# Nanobody recognition of a Parachlamydiales acylphosphatase

The starting design is a 125-residue nanobody set against the helix and strand surface of an acylphosphatase from Parachlamydiales. All structures and effects described here are computed predictions, and real binding may differ.

Target sequence: MEHSSQDVYEMHAIVKGEVQGVGFRALTRYQAQGLGLRGTVRNLSDGTVEIYAQGSKQRLEELIQKLKEEALPGQIEEASIEYFPIEQCHDDFRILH

Starting nanobody: DVQLVESGGGLVQPGGSLRLSCAASGRTFGIALMGWFRQAPGKAREFVVAILSSDSTLDAVSLEGRFTISRDNAKNTVYLQINSLRPEDTAVYYCASATKFTFNGYGDPEKYDYWGQGTLVTVSS

Modelled complex:
């Protein structure tokens, strides 16, 4: 097989909008757990939410899409994702405070 | 240090079909988004279609689904299938990639980091 579709990556995502103080981190953990993803979600001081998640690119993109679909219209103003090699494996998906 | 090479352009008759290829090489690990743009003479570069790592696609609404993107991950290659070709589809078609995907920026050429040299598609009048 020339390429494995099960390669795993670390996604760094930044979500901008009305995402702090509205249960968004809890929604993120819930959806990540349902997709079998590991990592963290936290509020940043600039009002954004930061997600680190580990899994296949397909599952990682699905997490972000599910968050967009479950948000209220206009709640997410922008989101970005970037991929990196995994340097430190996570064993669960946690909310960081 | 991603290299993108398009191929498959040429002269086609109206109503015909053409498949373009874009082979990616180099540091392809971090690619989050690949897309096709086109540029007709005297016009700005126009978004056509893009594909995410999940194989979800993002289309320009104005092109009415005549343009389909697909990917062969084993070959690091994306394809653009162009159907029902019209003379107004005459343009240089460019493949592009981005290491950062943004929800609102996938149609903006400035959000793409690497570009191919382009391949010319001419639809006879």
């Amino acid at each position: 097989m020339e390429h494995s579709s099960q390669d795993v990556y670390e996604m760094h995502a930044i979500v901008k909008g009305e995402v702090q103080g509205v249960g968004f981190r809890a929604l993120t953990r819930y959806q990540a757990q349902g997709l079998g993803l590991r990592g963290t979600v936290r509020n940043l001081s600039d009002g954004t939410v930061e997600i680190y998640a580990q899994g296949s690119k397909q599952r990682l993109e699905e997490l972000i899409q599910k968050l967009k679909e479950e948000a209220l219209p206009g709640q997410i103003e922008e989101a970005s994702i970037e991929y990196f090699p995994i340097e430190q494996c996570h064993d669960d998906f946690r909310i960081l405070h | 240090d991603v290299q993108l090479v398009e191929s498959g352009g040429g002269l086609v008759q109206p109503g015909g079909s053409l498949r373009l290829s874009c082979a990616a090489s180099g540091r392809t690990f971090g690619i989050a988004l690949m897309g096709w743009f086109r540029q007709a003479p005297g016009k700005a570069r126009e978004f056509v279609v893009a594909i995410l790592s999940s194989d979800s696609t993002l289309d320009a609404v104005s092109l009415e689904g005549r343009f389909t993107i697909s990917r062969d991950n084993a070959k690091n290659t994306v394809y653009l299938q162009i159907n029902s070709l019209r003379p107004e589809d005459t343009a240089v078609y460019y493949c592009a990639s981005a290491t950062k995907f943004t929800f609102n920026g996938y149609g903006d050429p400035e959000k793409y980091d690497y570009w191919g040299q382009g391949t010319l598609v001419t639809v006879s009048s």

Residues are numbered sequentially along each chain, not by an antibody scheme. CDR3 runs along a target strand, with Phe101 and Phe103 making backbone hydrogen bonds to target Ile81 and Ala79. In CDR2, Ser53 and Ser54 hydrogen-bond to Glu61 on a target helix, while CDR1 reaches target Tyr9, Lys57 and Tyr83. Each mutant is built on and compared with the working design, the best so far.

## Mutant 1: Thr28 to Pro

Thr28 in CDR1 only grazes target Lys57. The Pro28 variant is predicted to bind worse and is set aside. Proline makes no lasting contact, and its ring may constrain the loop unfavorably.

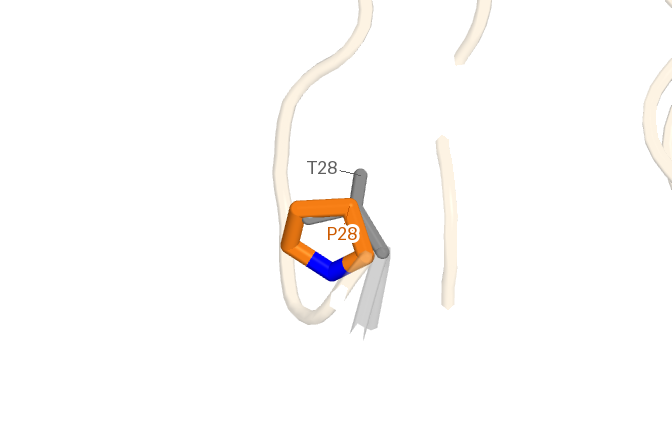
Thr28 to Pro, with the old side chain gray and the new one orange; target residues, blue in these close-ups, are too distant to appear. These views use one predicted model apiece and draw its polar contacts as dashes; the description keeps to bonds found in a majority of the models.

## Mutant 2: Leu52 to Arg, Ser53 to Glu, Phe103 to Gly

Leu52 rests on target Glu61, Ser53 touches Lys57 and Glu61, and Phe103 lies against Ile64, Lys68, Ile76 and Ala79. These swaps greatly destabilize the modelled complex and are dropped. No reliable pose emerges. Losing the ring from a largely nonpolar patch is a plausible cause, as is placing an acid near target Glu61.

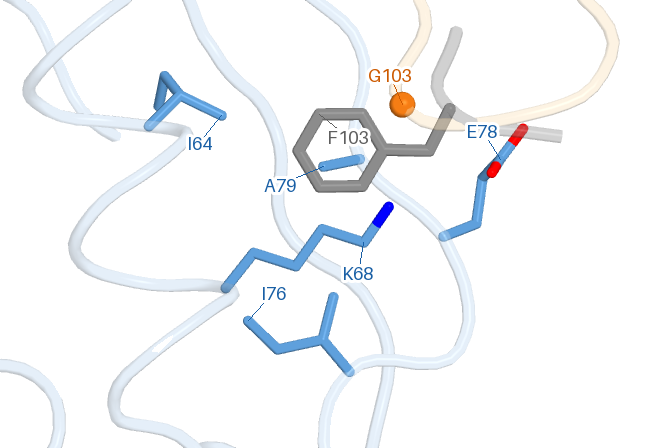
Phe103 to Gly, overlaid on the earlier pose, with target Ile64, Lys68, Ile76 and Ala79.

## Mutant 3: Leu52 to Gly, Ser53 to Gly, Phe103 to Tyr

The same residues change, two at target Glu61 and one between the target's helix and strand. This mutant is expected to be far less able to bind and is discarded. Its placement is uncertain. The glycines may loosen CDR2, or the tyrosine hydroxyl may suit the nonpolar patch poorly.

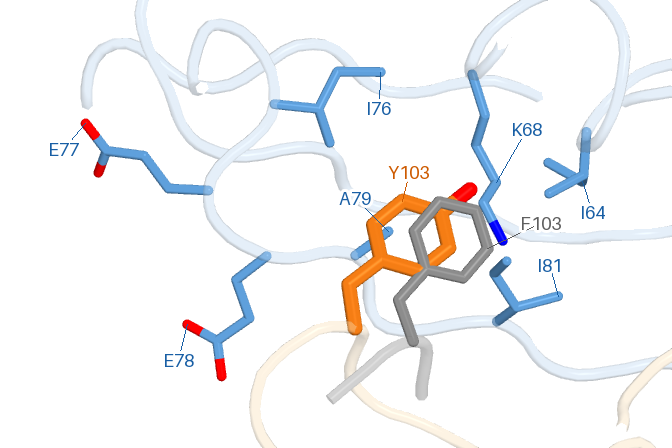
Phe103 to Tyr near target Ile64, Lys68, Ala79 and Ile81.

## Mutant 4: Ser53 to Pro, Lys100 to Arg, Phe103 to Trp

Ser53 bonds to target Glu61, Lys100 lies across Ser80 and Glu82, and Phe103 covers the patch around Ile64. With these swaps, the binder ends up binding better in the prediction, and this becomes the working design.

The pose shifts, bringing Pro53 against target Tyr83 and Ile31 against Tyr9 and Tyr83. Arg100 hydrogen-bonds to target His12 and Ser80 and forms a salt bridge with Glu82. Trp103 keeps the backbone bond to target Ala79 and reaches Ile81. Arginine's multiple hydrogen-bond donors and tryptophan's broader ring may both help, but no single swap can be credited.

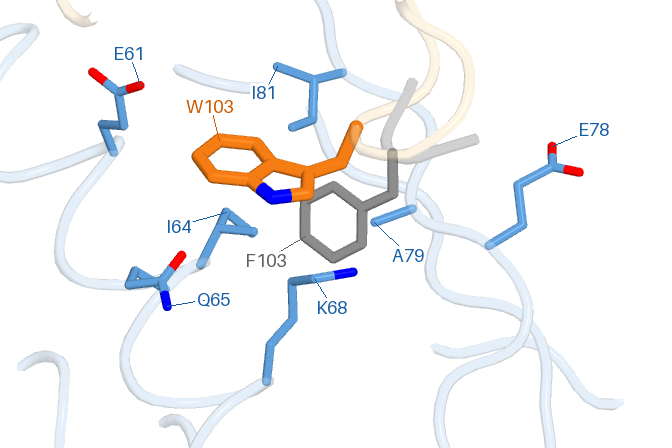
Phe103 to Trp among target Ile64, Gln65, Lys68, Ala79 and Ile81.

## Mutant 5: Leu52 to Phe, Arg100 to Ile, Phe101 to Leu

Leu52 now only brushes target Glu61, Arg100 engages His12, Ser80 and Glu82, and Phe101 rests on Ile81 and Tyr83. When these swaps enter the working design, predicted binding declines sharply, so none is kept. No dependable pose is found. Isoleucine cannot replace arginine's polar bonds, which may be part of the cause.

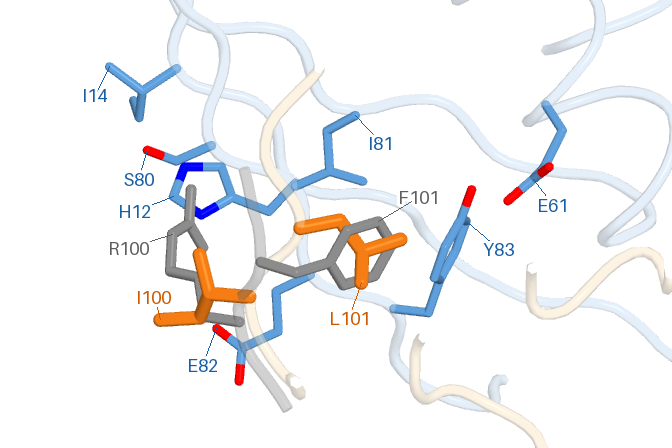
Arg100 to Ile and Phe101 to Leu, with target His12, Ser80, Ile81, Glu82 and Tyr83.

## Mutant 6: Gly30 to Ser

Gly30 hydrogen-bonds through its backbone to target Lys57. The Ser30 variant is predicted to bind about as well, and glycine stays. The bond persists, presumably because it needs no particular side chain.

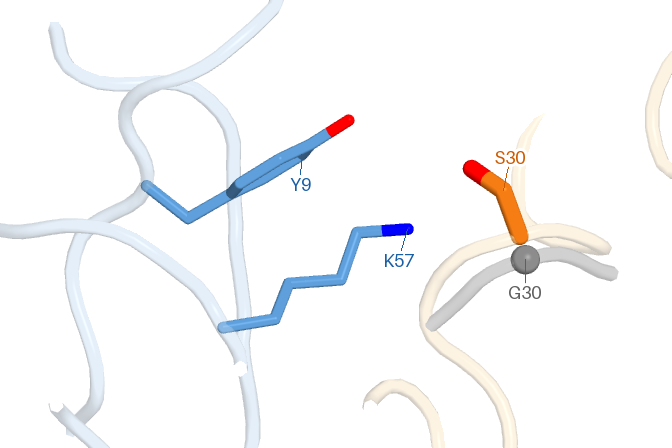
Gly30 to Ser beside target Tyr9 and Lys57.

## Mutant 7: Phe101 to Leu

Phe101 pairs with the backbone of target Ile81 and packs against Ile81 and Tyr83. The swap destabilizes the computed complex and is not adopted. Leucine preserves both interactions with Ile81 but loses Tyr83, and binder Thr99 slips off target Glu82. The aromatic ring probably supplies reach that leucine lacks.

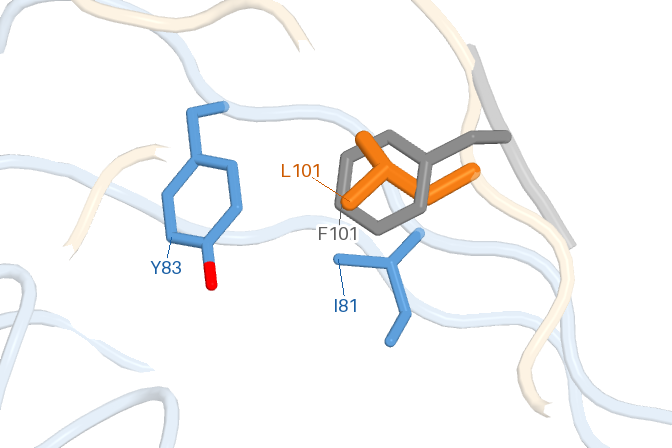
Phe101 to Leu with target Ile81 and Tyr83.

## Mutant 8: Gly30 to Tyr, Thr99 to Tyr, Thr102 to Asp

Gly30 bonds to target Lys57, Thr99 touches Glu82, and Thr102 rests on Glu78 and Ala79. The mutant is expected to be about as able to bind, so the working design stands. Tyr30 adds packing on target Tyr9, while Tyr99 hardly meets the strand. Asp102 bonds to the backbone of target Ala79 but sits near the like charge of Glu78. Gains and costs may cancel.

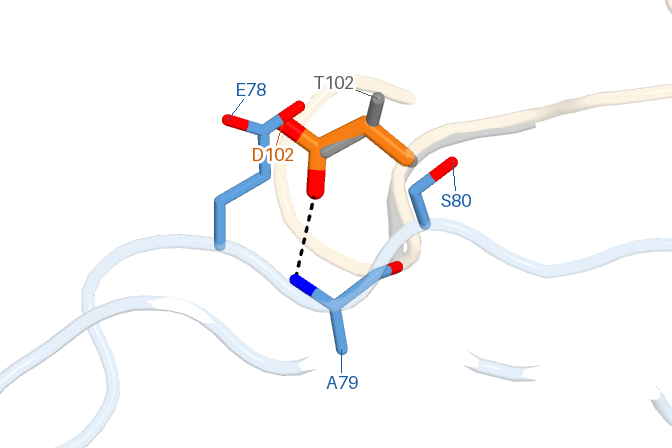
Thr102 to Asp with target Glu78, Ala79 and Ser80.

## Mutant 9: Leu52 to Ile, Pro53 to Leu, Arg100 to Asn

Leu52 skims target Glu61, Pro53 meets Tyr83, and Arg100 bonds to His12, Ser80 and Glu82. The binder ends up with far worse predicted binding, and the swaps are abandoned. The model cannot place it with confidence. Short, neutral asparagine cannot form the salt bridge, though the CDR2 changes may also contribute.

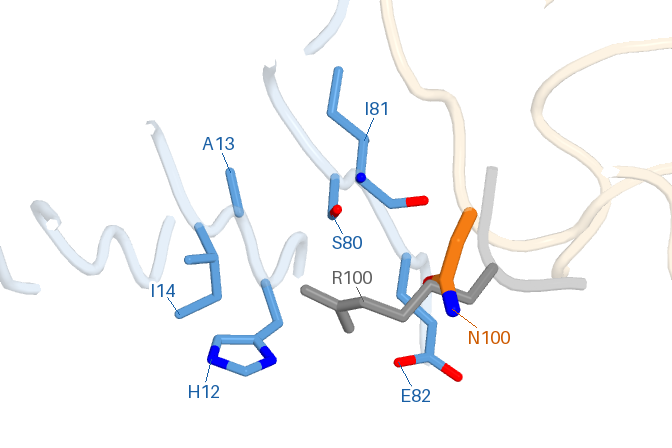
Arg100 to Asn near target His12, Ser80 and Glu82.

## Mutant 10: Ser54 to Gly

Ser54 sits against target Lys57 and Glu61, hydrogen-bonding to the latter. With glycine introduced, predicted binding holds steady, and serine is retained. The backbones of Gly54 and Ser56 bond to target Glu61, apparently compensating for the missing hydroxyl.

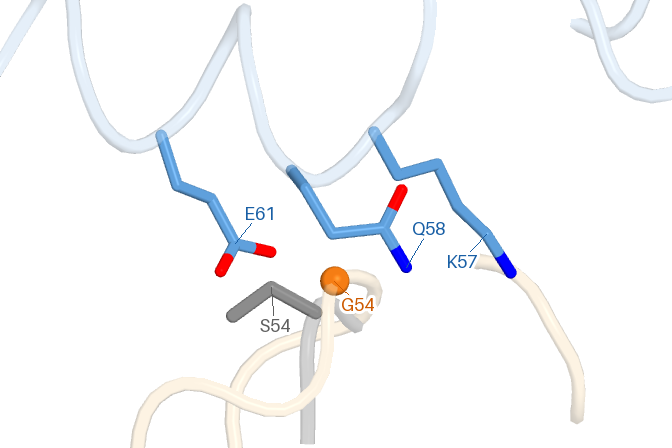
Ser54 to Gly with target Lys57, Gln58 and Glu61.

## Mutant 11: Leu58 to Tyr

Binder Leu58, in CDR2, has no consistent contact with the target. The Tyr58 variant is predicted to bind better and becomes the working design. Tyrosine itself only grazes target Glu61. Elsewhere, Ser54 gains packing on target Gln58 and Trp103 on Gln65, while Asn104 loses a hydrogen bond to Lys68. The benefit may be indirect, through better seating against the helix.

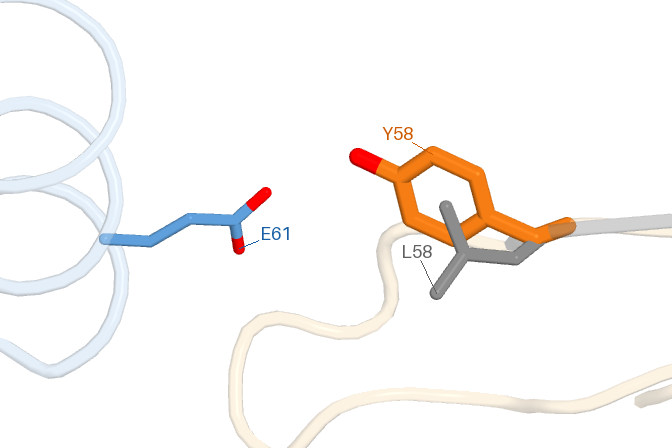
Leu58 to Tyr near target Glu61.

## Mutant 12: Ser54 to His

Ser54 now nestles against target Lys57, Gln58 and Glu61, hydrogen-bonding to the last two. The swap strongly destabilizes the modelled complex, so serine stays. Histidine still touches Lys57 and Glu61 but makes neither bond, and binder Leu52, Ser56 and Trp103 all lose hold of Glu61. Since glycine was tolerated earlier, the ring's bulk is the likely problem.

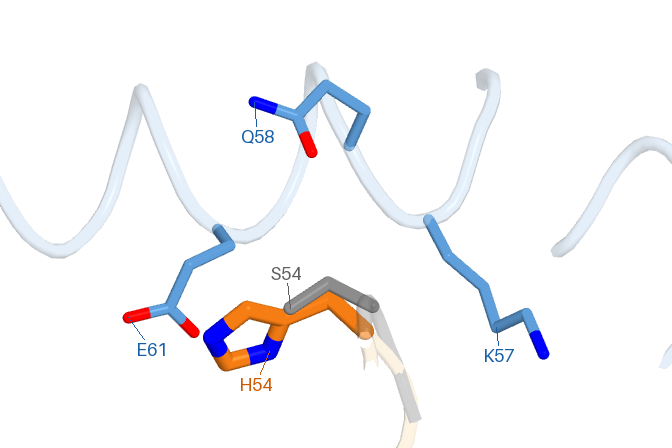
Ser54 to His against target Lys57, Gln58 and Glu61.

## Mutant 13: Thr102 to Leu

Thr102 packs against target Glu78. The Leu102 variant is expected to be just as able to bind and is not carried forward. Leucine touches both Glu78 and Ser80, suggesting that the threonine hydroxyl is dispensable and extra packing here adds little.

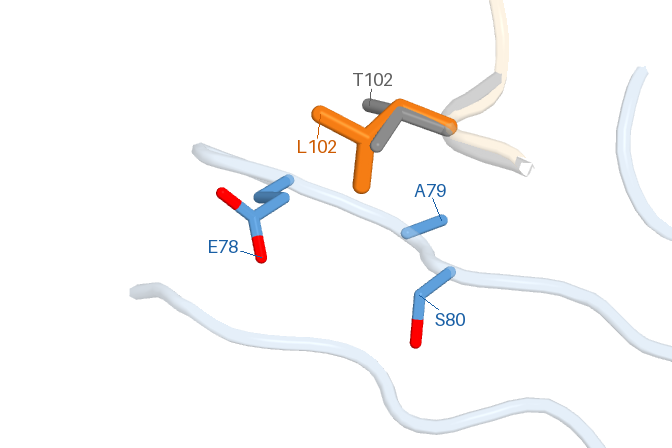
Thr102 to Leu with target Glu78, Ala79 and Ser80.

## Mutant 14: Leu52 to Asp

Leu52 leans on target Glu61. With aspartate, the binder ends up binding far worse in the model, and leucine remains. No trustworthy pose results. A carboxylate beside Glu61 would probably repel it while also removing nonpolar packing.

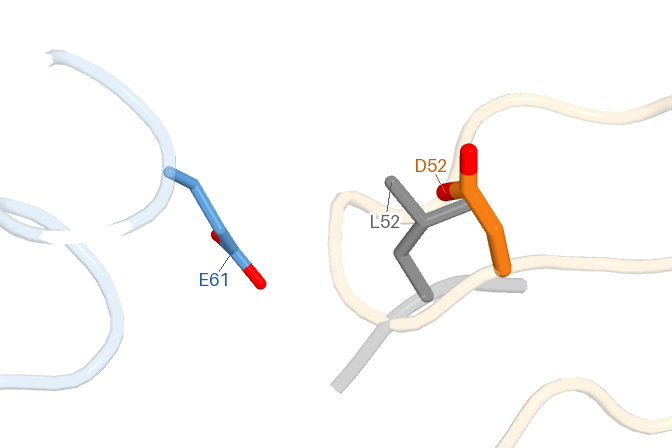
Leu52 to Asp near target Glu61.

## Mutant 15: Thr102 to Val

Thr102 again starts against target Glu78. When valine is introduced, predicted binding declines steeply, and the swap is rejected. Val102 touches target Glu78 and Ser80, while Ser54 loses its backbone bond to Gln58 and Trp103 its contact with Glu61. Leucine makes the same local contacts without penalty, so these do not explain the drop.

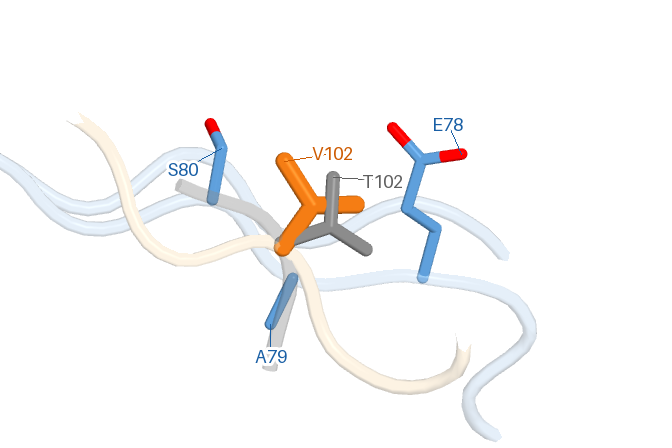
Thr102 to Val with target Glu78, Ala79 and Ser80.

## Mutant 16: Ile31 to Asn, Leu52 to Ile, Thr99 to Leu

Ile31 packs on target Tyr9 and Tyr83, Leu52 meets Glu61, and Thr99 brushes Ile81 and Glu82. This variant is predicted to bind worse and is set aside. All three positions keep their contacts. Asn31 adds a hydrogen bond to target Lys57 and Tyr58 adds one to Glu61, but Ser54 loses packing on Gln58. Polar asparagine may suit the two target tyrosines poorly, though its effect is not isolated.

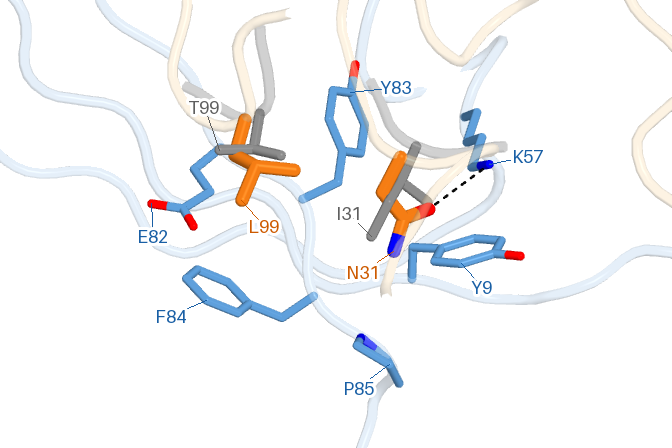
Ile31 to Asn and Thr99 to Leu, with target Tyr9, Lys57, Glu82 and Tyr83.

## What this target wants

The best design is mutant 11, carrying Pro53, Tyr58, Arg100 and Trp103. Its interface is modelled with confidence, and it is predicted to bind far better than the start.

Final nanobody: DVQLVESGGGLVQPGGSLRLSCAASGRTFGIALMGWFRQAPGKAREFVVAILPSDSTYDAVSLEGRFTISRDNAKNTVYLQINSLRPEDTAVYYCASATRFTWNGYGDPEKYDYWGQGTLVTVSS

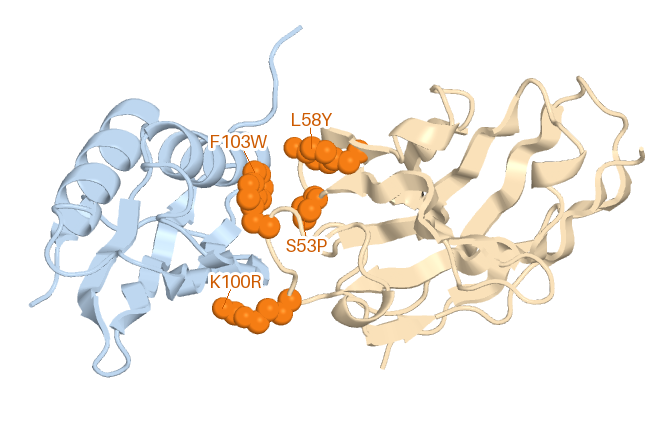
The final complex, with the target pale blue, the binder pale orange and the changed side chains as orange spheres.

The predictions favor a CDR3 that pairs with the target backbone at Ala79 and Ile81. Aromatic rings suit both pairing positions: Phe101 reaches target Tyr83, and Trp103 spans Ile64, Lys68 and Ile81. Long, positive Arg100 complements target His12, Ser80 and Glu82, although it and Trp103 were only introduced together with Pro53.

Around target Glu61, the predictions favor nonpolar Leu52, a small residue at 54 and tyrosine at 58. Nonpolar Ile31 and Pro53 meet target Tyr83, while position 30 tolerates change. They disfavor an acid at 52, histidine's bulk at 54, leucine at 101, proline at 28 and, for unclear reasons, valine at 102.